An arginine on a loop, far along the chain from the helices that supplied most of the other contacts, was the most distinctive residue of the site studied here. It belonged to a conserved Micromonospora sediminicola protein containing a Zn-ribbon-like motif, against which an 81-residue minibinder was edited step by step. All structures and binding outcomes were calculated, and only experiments could confirm them.

Target sequence, possibly one domain of the protein: MTSPHQAALLAAAALVNMTDSEHDHLSDEAALENLLRTIDWWTEADCGLSDLCALRSLRHRLRALWPGSEAVAVSVVNQLLHKFDALPQMVRDGGTENYRLELLAPDGSVAAQLAIRTSMAVADLVQRGELHRLRLCARPECREVMVDLSRNGSKKFCAGRCGNRAAVAAYRARNASSGAVGDICRSGRHPARDIDP

Starting binder: MSFKEFVEKLADLLKDNDELKELYKEREFDNLYGLALKLLIKNGVSVEELSKLSFDEIDEDEDNAYDKFVELVDEAIEERQ

Predicted complex (target, then binder):
């Protein structure tokens, strides 16, 4: 089961892994919209050209989180929380009588929501001593960032790894970033075939 | 630290850092930003000071914020040649 923090980190990684399209605005918007539909909170927000521009700008700042240097990550988290005026609010926990503390931006844009949720997830990683889970793929010529969700924090590759455990990572990478990210977004790819046990 | 001060320090770091030079040569400004933060911390700039770094002066027109960052870095480097 993917936690809210894990979902935010996967969405941030997918955004960071998107390449700019210089000539196909419809393809870029469709790919971005598909990515955002996998985020549980997106269904209430409109997506327009200003949202695309804001997400492109956010992408450049989020990339600094990879690889996971603690001082850099804290600096970026604090910059983002300040930029979006993140304020703690007590909100009702979905259809229950319980309240919870949540950081919210006055600007309800998708970029603000992603930035705040990613920042809180990164803050959680820092507090747990798990920032190393924000890794670059070790495969030569791959420029992708990844979130290592394995139990031991030992994943090195976005689409594959040593041994017979590549299927789980490849399945999650395909599901988390389908249609939007580098080499794993091309149709017909078979990561397990490219990685011999 | 102001954004202008950050860009000036980045340009100074480029004089002595081969990895930063390579990122600049390849126009990888998204990676340049993160490496510059790391190097400034290594050189003694506090996390608290970098936490106050804001793109707001160049984010006034959010559609152009990345292009403004690139422009300012290019200008700072040219001034040092």
């Amino acid at each position: 089961m993917t936690s809210p923090h894990q979902a935010a980190l996967l969405a941030a990684a997918a955004l960071v892994n998107m390449t700019d399209s210089e000539h196909d605005h419809l393809s870029d918007e469709a790919a971005l919209e598909n990515l955002l539909r996998t985020i549980d909170w997106w269904t209430e927000a409109d997506c327009g050209l200003s949202d695309l521009c804001a997400l492109r700008s956010l992408r450049h700042r989020l990339r600094a989180l990879w690889p996971g240097s603690e001082a850099v990550a804290v600096s970026v988290v604090n910059q983002l929380l300040h930029k979006f005026d993140a304020l703690p609010q007590m909100v009702r926990d979905g259809g229950t009588e319980n309240y919870r503390l949540e950081l919210l931006a006055p600007d309800g844009s998708v970029a603000a929501q992603l930035a705040i949720r990613t920042s809180m997830a990164v803050a959680d990683l820092v507090q747990r001593g798990e920032l190393h889970r924000l890794r670059l793929c070790a495969r030569p010529e791959c420029r992708e960032v990844m979130v290592d969700l394995s139990r031991n924090g030992s994943k090195k590759f976005c689409a594959g790894r040593c041994g017979n455990r590549a299927a789980v990572a490849a399945y999650r990478a395909r599901n988390a970033s389908s249609g939007a990210v580098g080499d794993i977004c091309r149709s017909g790819r078979h990561p397990a075939r490219d990685i011999d046990p | 630290m102001s954004f202008k001060e950050f860009v000036e320090k980045l340009a100074d770091l480029l004089k002595d850092n081969d990895e930063l030079k390579e990122l600049y040569k390849e126009r990888e400004f998204d990676n340049l930003y993160g490496l510059a933060l790391k190097l400034l911390i290594k050189n003694g700039v506090s996390v608290e000071e970098l936490s106050k770094l804001s793109f707001d002066e160049i984010d006034e027109d959010e559609d152009n914020a990345y292009d403004k960052f690139v422009e300012l870095v290019d200008e700072a480097i040219e001034e040092r040649q």

The arginine was the target's R143, which formed a salt bridge with the binder's E28. Nearby, binder D30 and N31 met target R63. Further along the binder's third helix, L37, K38 and I41 gathered around target V72, while Y33 hydrogen-bonded to target Q79. The fourth helix set V47 against target A71 and V74, and S51 against target N78; the fifth reached target C53 and H60. Each design was made from the current lead, initially this starting binder, and compared with it.

The first design, N31->Y + G34->S, underperformed in silico. At binder position 31, tyrosine kept the hydrogen bond to target R63, lay against both R63 and R143, and added a hydrogen bond to the R143 backbone. Serine rested on target A64, where glycine had only grazed A64 and V72. These richer contacts did not explain the decline, and neither edit could be blamed individually.

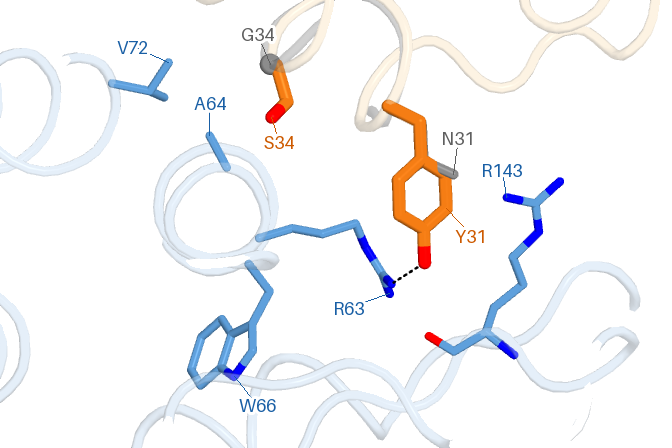
N31->Y + G34->S near target R63, A64, V72 and R143, with old side chains in gray, new ones in orange and target residues in blue. In every panel, a dashed line is a polar contact in that particular model; a bond that most other predictions lack is treated as absent in the text.

With V47->L + D63->Y, computed binding went down sharply. The binder's V47 had fitted against target A71 and V74, and its D63 against target C53, but the variant could not be placed reliably, so its contacts were unknown. Both edits added bulk at the interface, making crowding a plausible cause at either position.

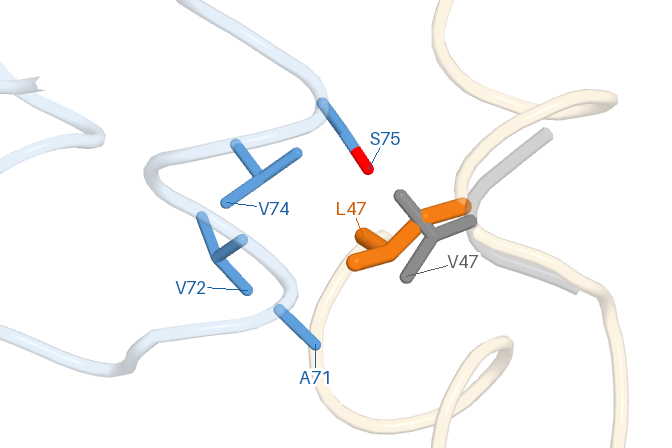
V47->L beside target A71, V72, V74 and S75.

S51->G ranked lower than the current lead. Serine in the binder's fourth helix had nestled against target N78 and hydrogen-bonded to it; glycine offered only a bond between its own backbone and that of target Q79. The exchange suggested that the small hydroxyl side chain was useful here, although glycine's tendency to loosen helices may also have mattered.

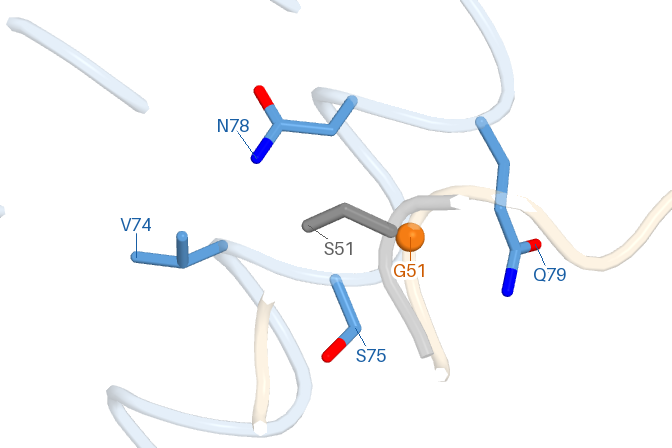
S51->G among target V74, S75, N78 and Q79.

The pair S51->Y + E62->D was predicted to destabilize the complex severely. No trustworthy binding arrangement emerged. Tyrosine put a large ring where serine had met target N78, while aspartate shortened a fifth-helix side chain that had just brushed target A54 and K83. The ring may have been too large, but the two effects could not be separated.

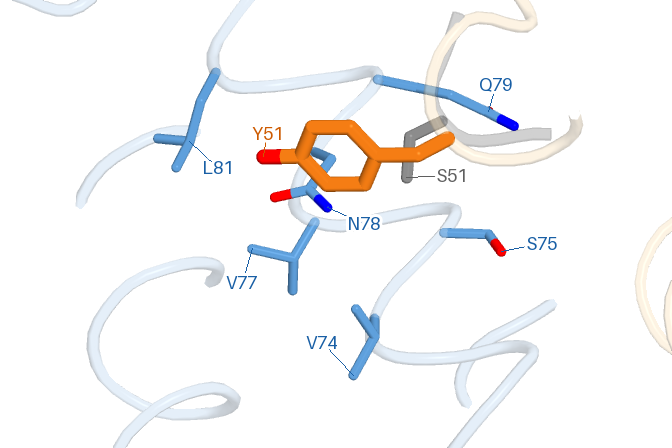
S51->Y with target S75, N78, Q79 and their neighbors.

L39->I + I58->L lowered computed binding. Neither binder position, one in the third helix and one in a loop, touched the target consistently before or after, and a new contact between binder V47 and target S75 did not account for the loss. Leucine and isoleucine differ in where they branch, so the edits may have disturbed the binder's own packing.

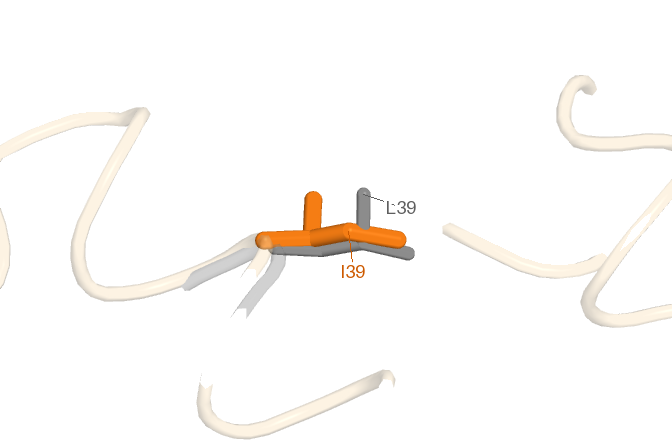
L39->I, with no target residue near enough to be drawn.

The design carrying E28->K underperformed the current lead in silico. Glutamate on this binder loop had formed a salt bridge with target R143, whereas lysine brought a second positive charge close to the arginine. Trading attraction for repulsion was the likely cost.

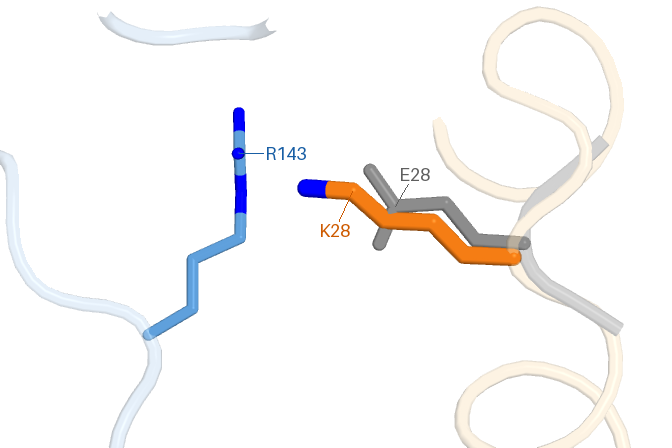
E28->K next to target R143.

S51->N ranked far lower. Asparagine can hydrogen-bond, as the binder's serine had done with target N78, yet the model no longer settled on a dependable complex. Since glycine had been less damaging, the position appeared to tolerate losing its side chain better than gaining a larger one, even a polar one.

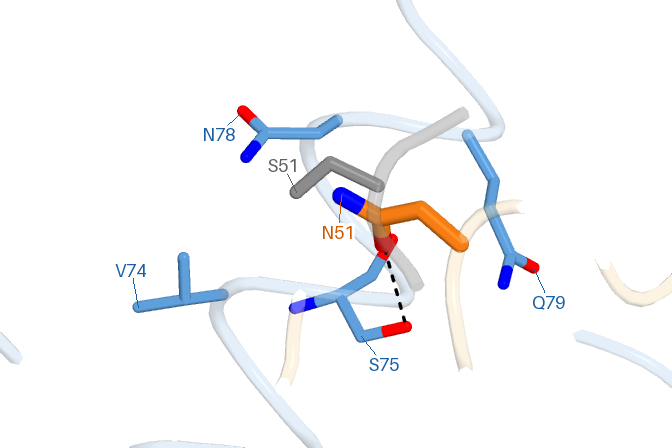
S51->N facing target V74, S75, N78 and Q79.

F3->M + L13->V was predicted to stabilize the complex, and this design became the current lead. Both positions lay in the binder's first helix and had no persistent contact with the target in either form. Smaller or more flexible hydrophobic side chains may have let the helices settle differently, but the interface offered no explanation, and the credit belonged to the pair.

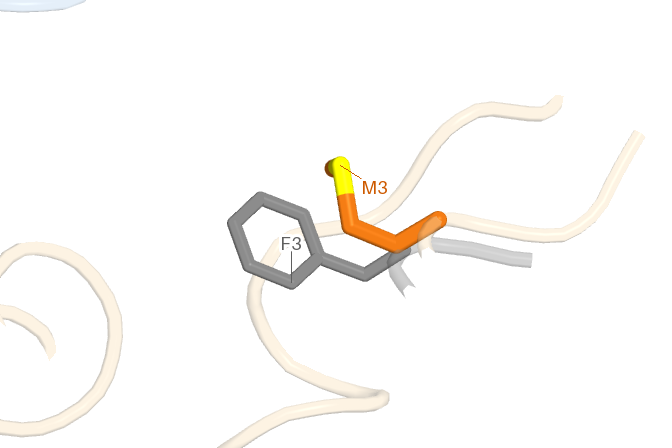
F3->M, which has no target residue close enough to appear.

Computed binding went up with N31->D, which was carried forward alongside the first-helix edits. The binder's asparagine had hydrogen-bonded to target R63; aspartate lay against that arginine and formed salt bridges with both R63 and R143. Because the two side chains are almost the same size, the gain most likely came from placing a negative charge between positive ones. Tyrosine, in the earlier paired edit, had reached the same arginines without supplying that charge.

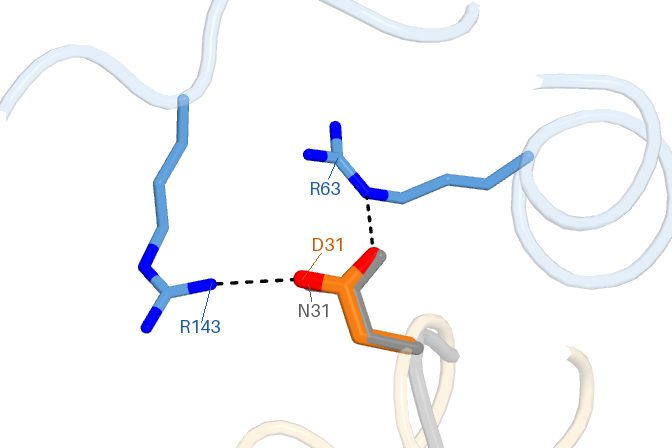
N31->D with target R63 and R143.

K38->T + D63->M underperformed by a wide margin in silico. In the current lead, binder K38 rested on target V72 and binder D63 lightly touched target C53; after the edits, the binder's placement was too uncertain to read contacts from. One edit shortened a packing side chain and the other removed a charge, and either might have been responsible.

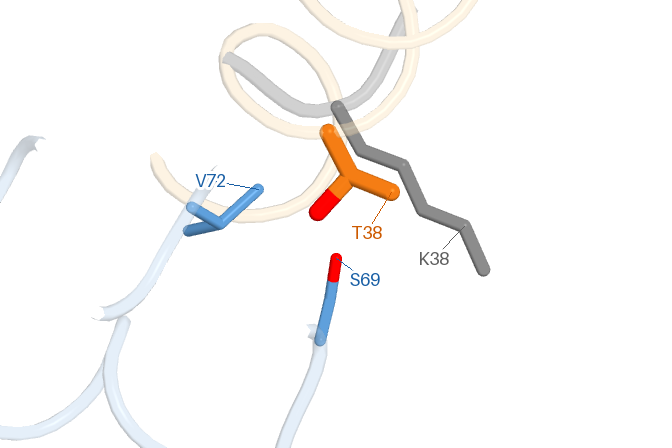
K38->T near target S69 and V72.

K38->A also sent computed binding steeply down. Again no credible arrangement was found, this time from changing only the binder residue that had covered target V72. Lysine has a long hydrocarbon stem that can pack against a valine, and neither alanine nor threonine has that reach. Length therefore seemed important, although a role for the charge was not excluded.

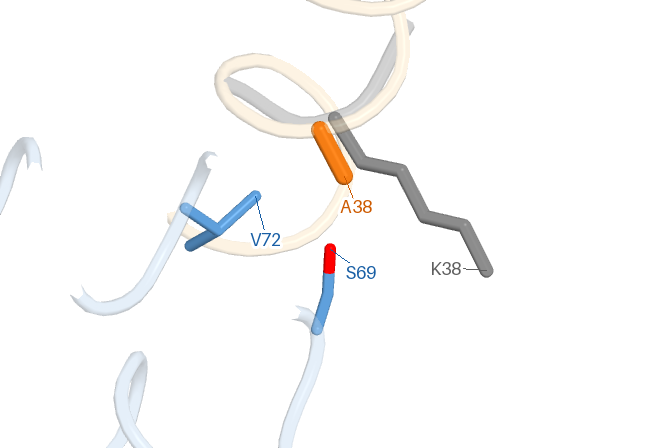
K38->A beside target S69 and V72.

L23->Y outperformed the current lead in silico and replaced it. Neither leucine nor tyrosine at this second-helix position made lasting contact with the target, but the interface shifted elsewhere. Binder E62 exchanged its packing against target S57 for a backbone hydrogen bond with it, while binder D30 and D31 lost their packing against target H60 and R63, respectively. The larger ring may have adjusted how the binder sat, though these mixed changes did not clearly explain the improvement.

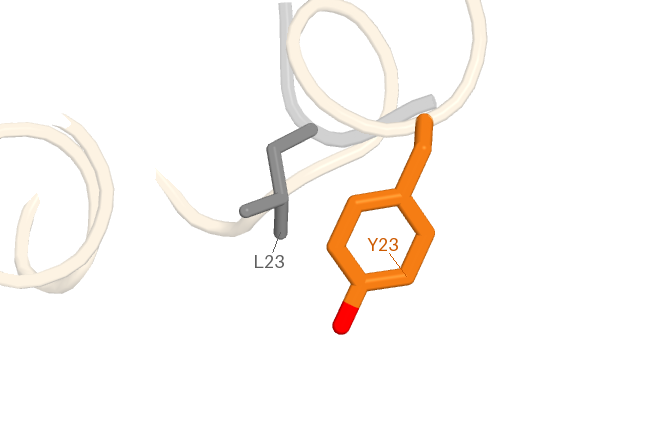
L23->Y, shown without target residues because none is close enough.

E28->M was predicted to destabilize the complex. By this stage the binder's glutamate lay against target R143 without a formal salt bridge, and methionine made the same kind of contact. With both a neutral and a positive replacement having fared worse, the negative charge itself appeared to be useful near this arginine.

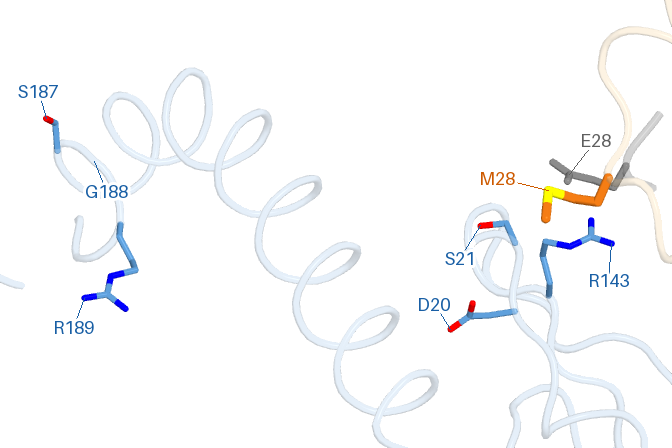
E28->M near target R143, D20, S21 and R189.

The combination Y33->S + S51->E ranked far below the current lead. The binder's Y33 had hydrogen-bonded to target Q79 and its S51 to target N78, and the variant gave no reliable model of the complex. Serine was probably too short to stand in for tyrosine, and glutamate fitted the pattern of poor results with larger residues at position 51, but their separate costs remained unknown.

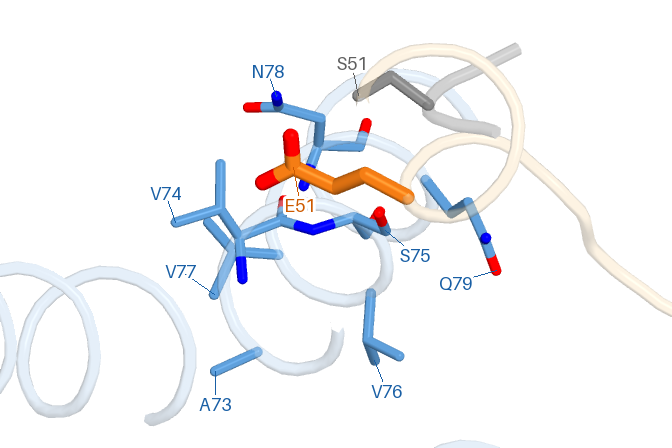
S51->E among target V74, S75, N78 and Q79.

E62->T caused a large fall in computed binding. In the current lead, this binder glutamate made a salt bridge with target K83 as well as the backbone hydrogen bond with target S57; with threonine, the binding geometry was left unresolved. Threonine is short, uncharged and less suited to a helix. Aspartate, in an earlier paired edit, had retained the charge but not the length, so the position may have needed both.

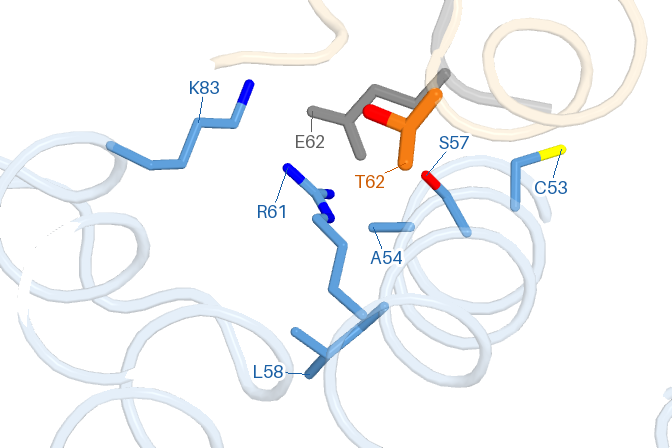
E62->T with target A54, S57, R61 and K83.

The best design overall carried F3->M + L13->V + L23->Y + N31->D. It ranked far higher than the starting binder, and its interface was predicted with confidence.

Final binder: MSMKEFVEKLADVLKDNDELKEYYKEREFDDLYGLALKLLIKNGVSVEELSKLSFDEIDEDEDNAYDKFVELVDEAIEERQ

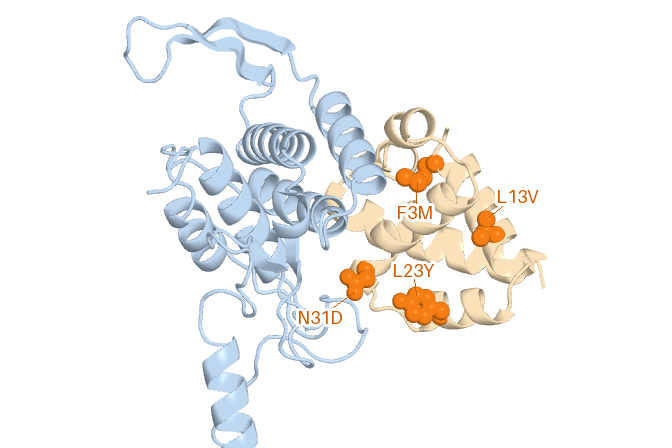
The final complex, with the target in pale blue, the binder in pale orange and the side chains that differ from the start as orange spheres.

Taken together, the predictions favored a binder that met this target's positive charges with acidic side chains. Aspartate at binder position 31, bridging target R63 and R143, gave the clearest direct gain, and glutamate was preferred at 28 beside R143 and at 62 beside K83. The final model also paired binder D56 with target K83, and binder D63 with target R56. The hydrophobic patch of target A71, V72 and V74 was covered by binder L37, I41 and V47 together with the long side chain of K38. At the polar edge, the predictions favored a small serine at 51 for target N78, while Y33 supplied a hydrogen bond to target Q79. Of these, Y33, V47 and D63 were edited only in pairs, and L37, I41 and D56 not at all, so their individual importance was less certain.

The changes to avoid, on this computed evidence, were a positive or neutral residue at binder position 28, a short side chain at 38 or 62, and either glycine or anything bulkier than serine at 51. Positions away from the target also mattered, with M3 and V13 together and Y23 alone being favored, and I39 with L58 disfavored, for reasons the contacts left open.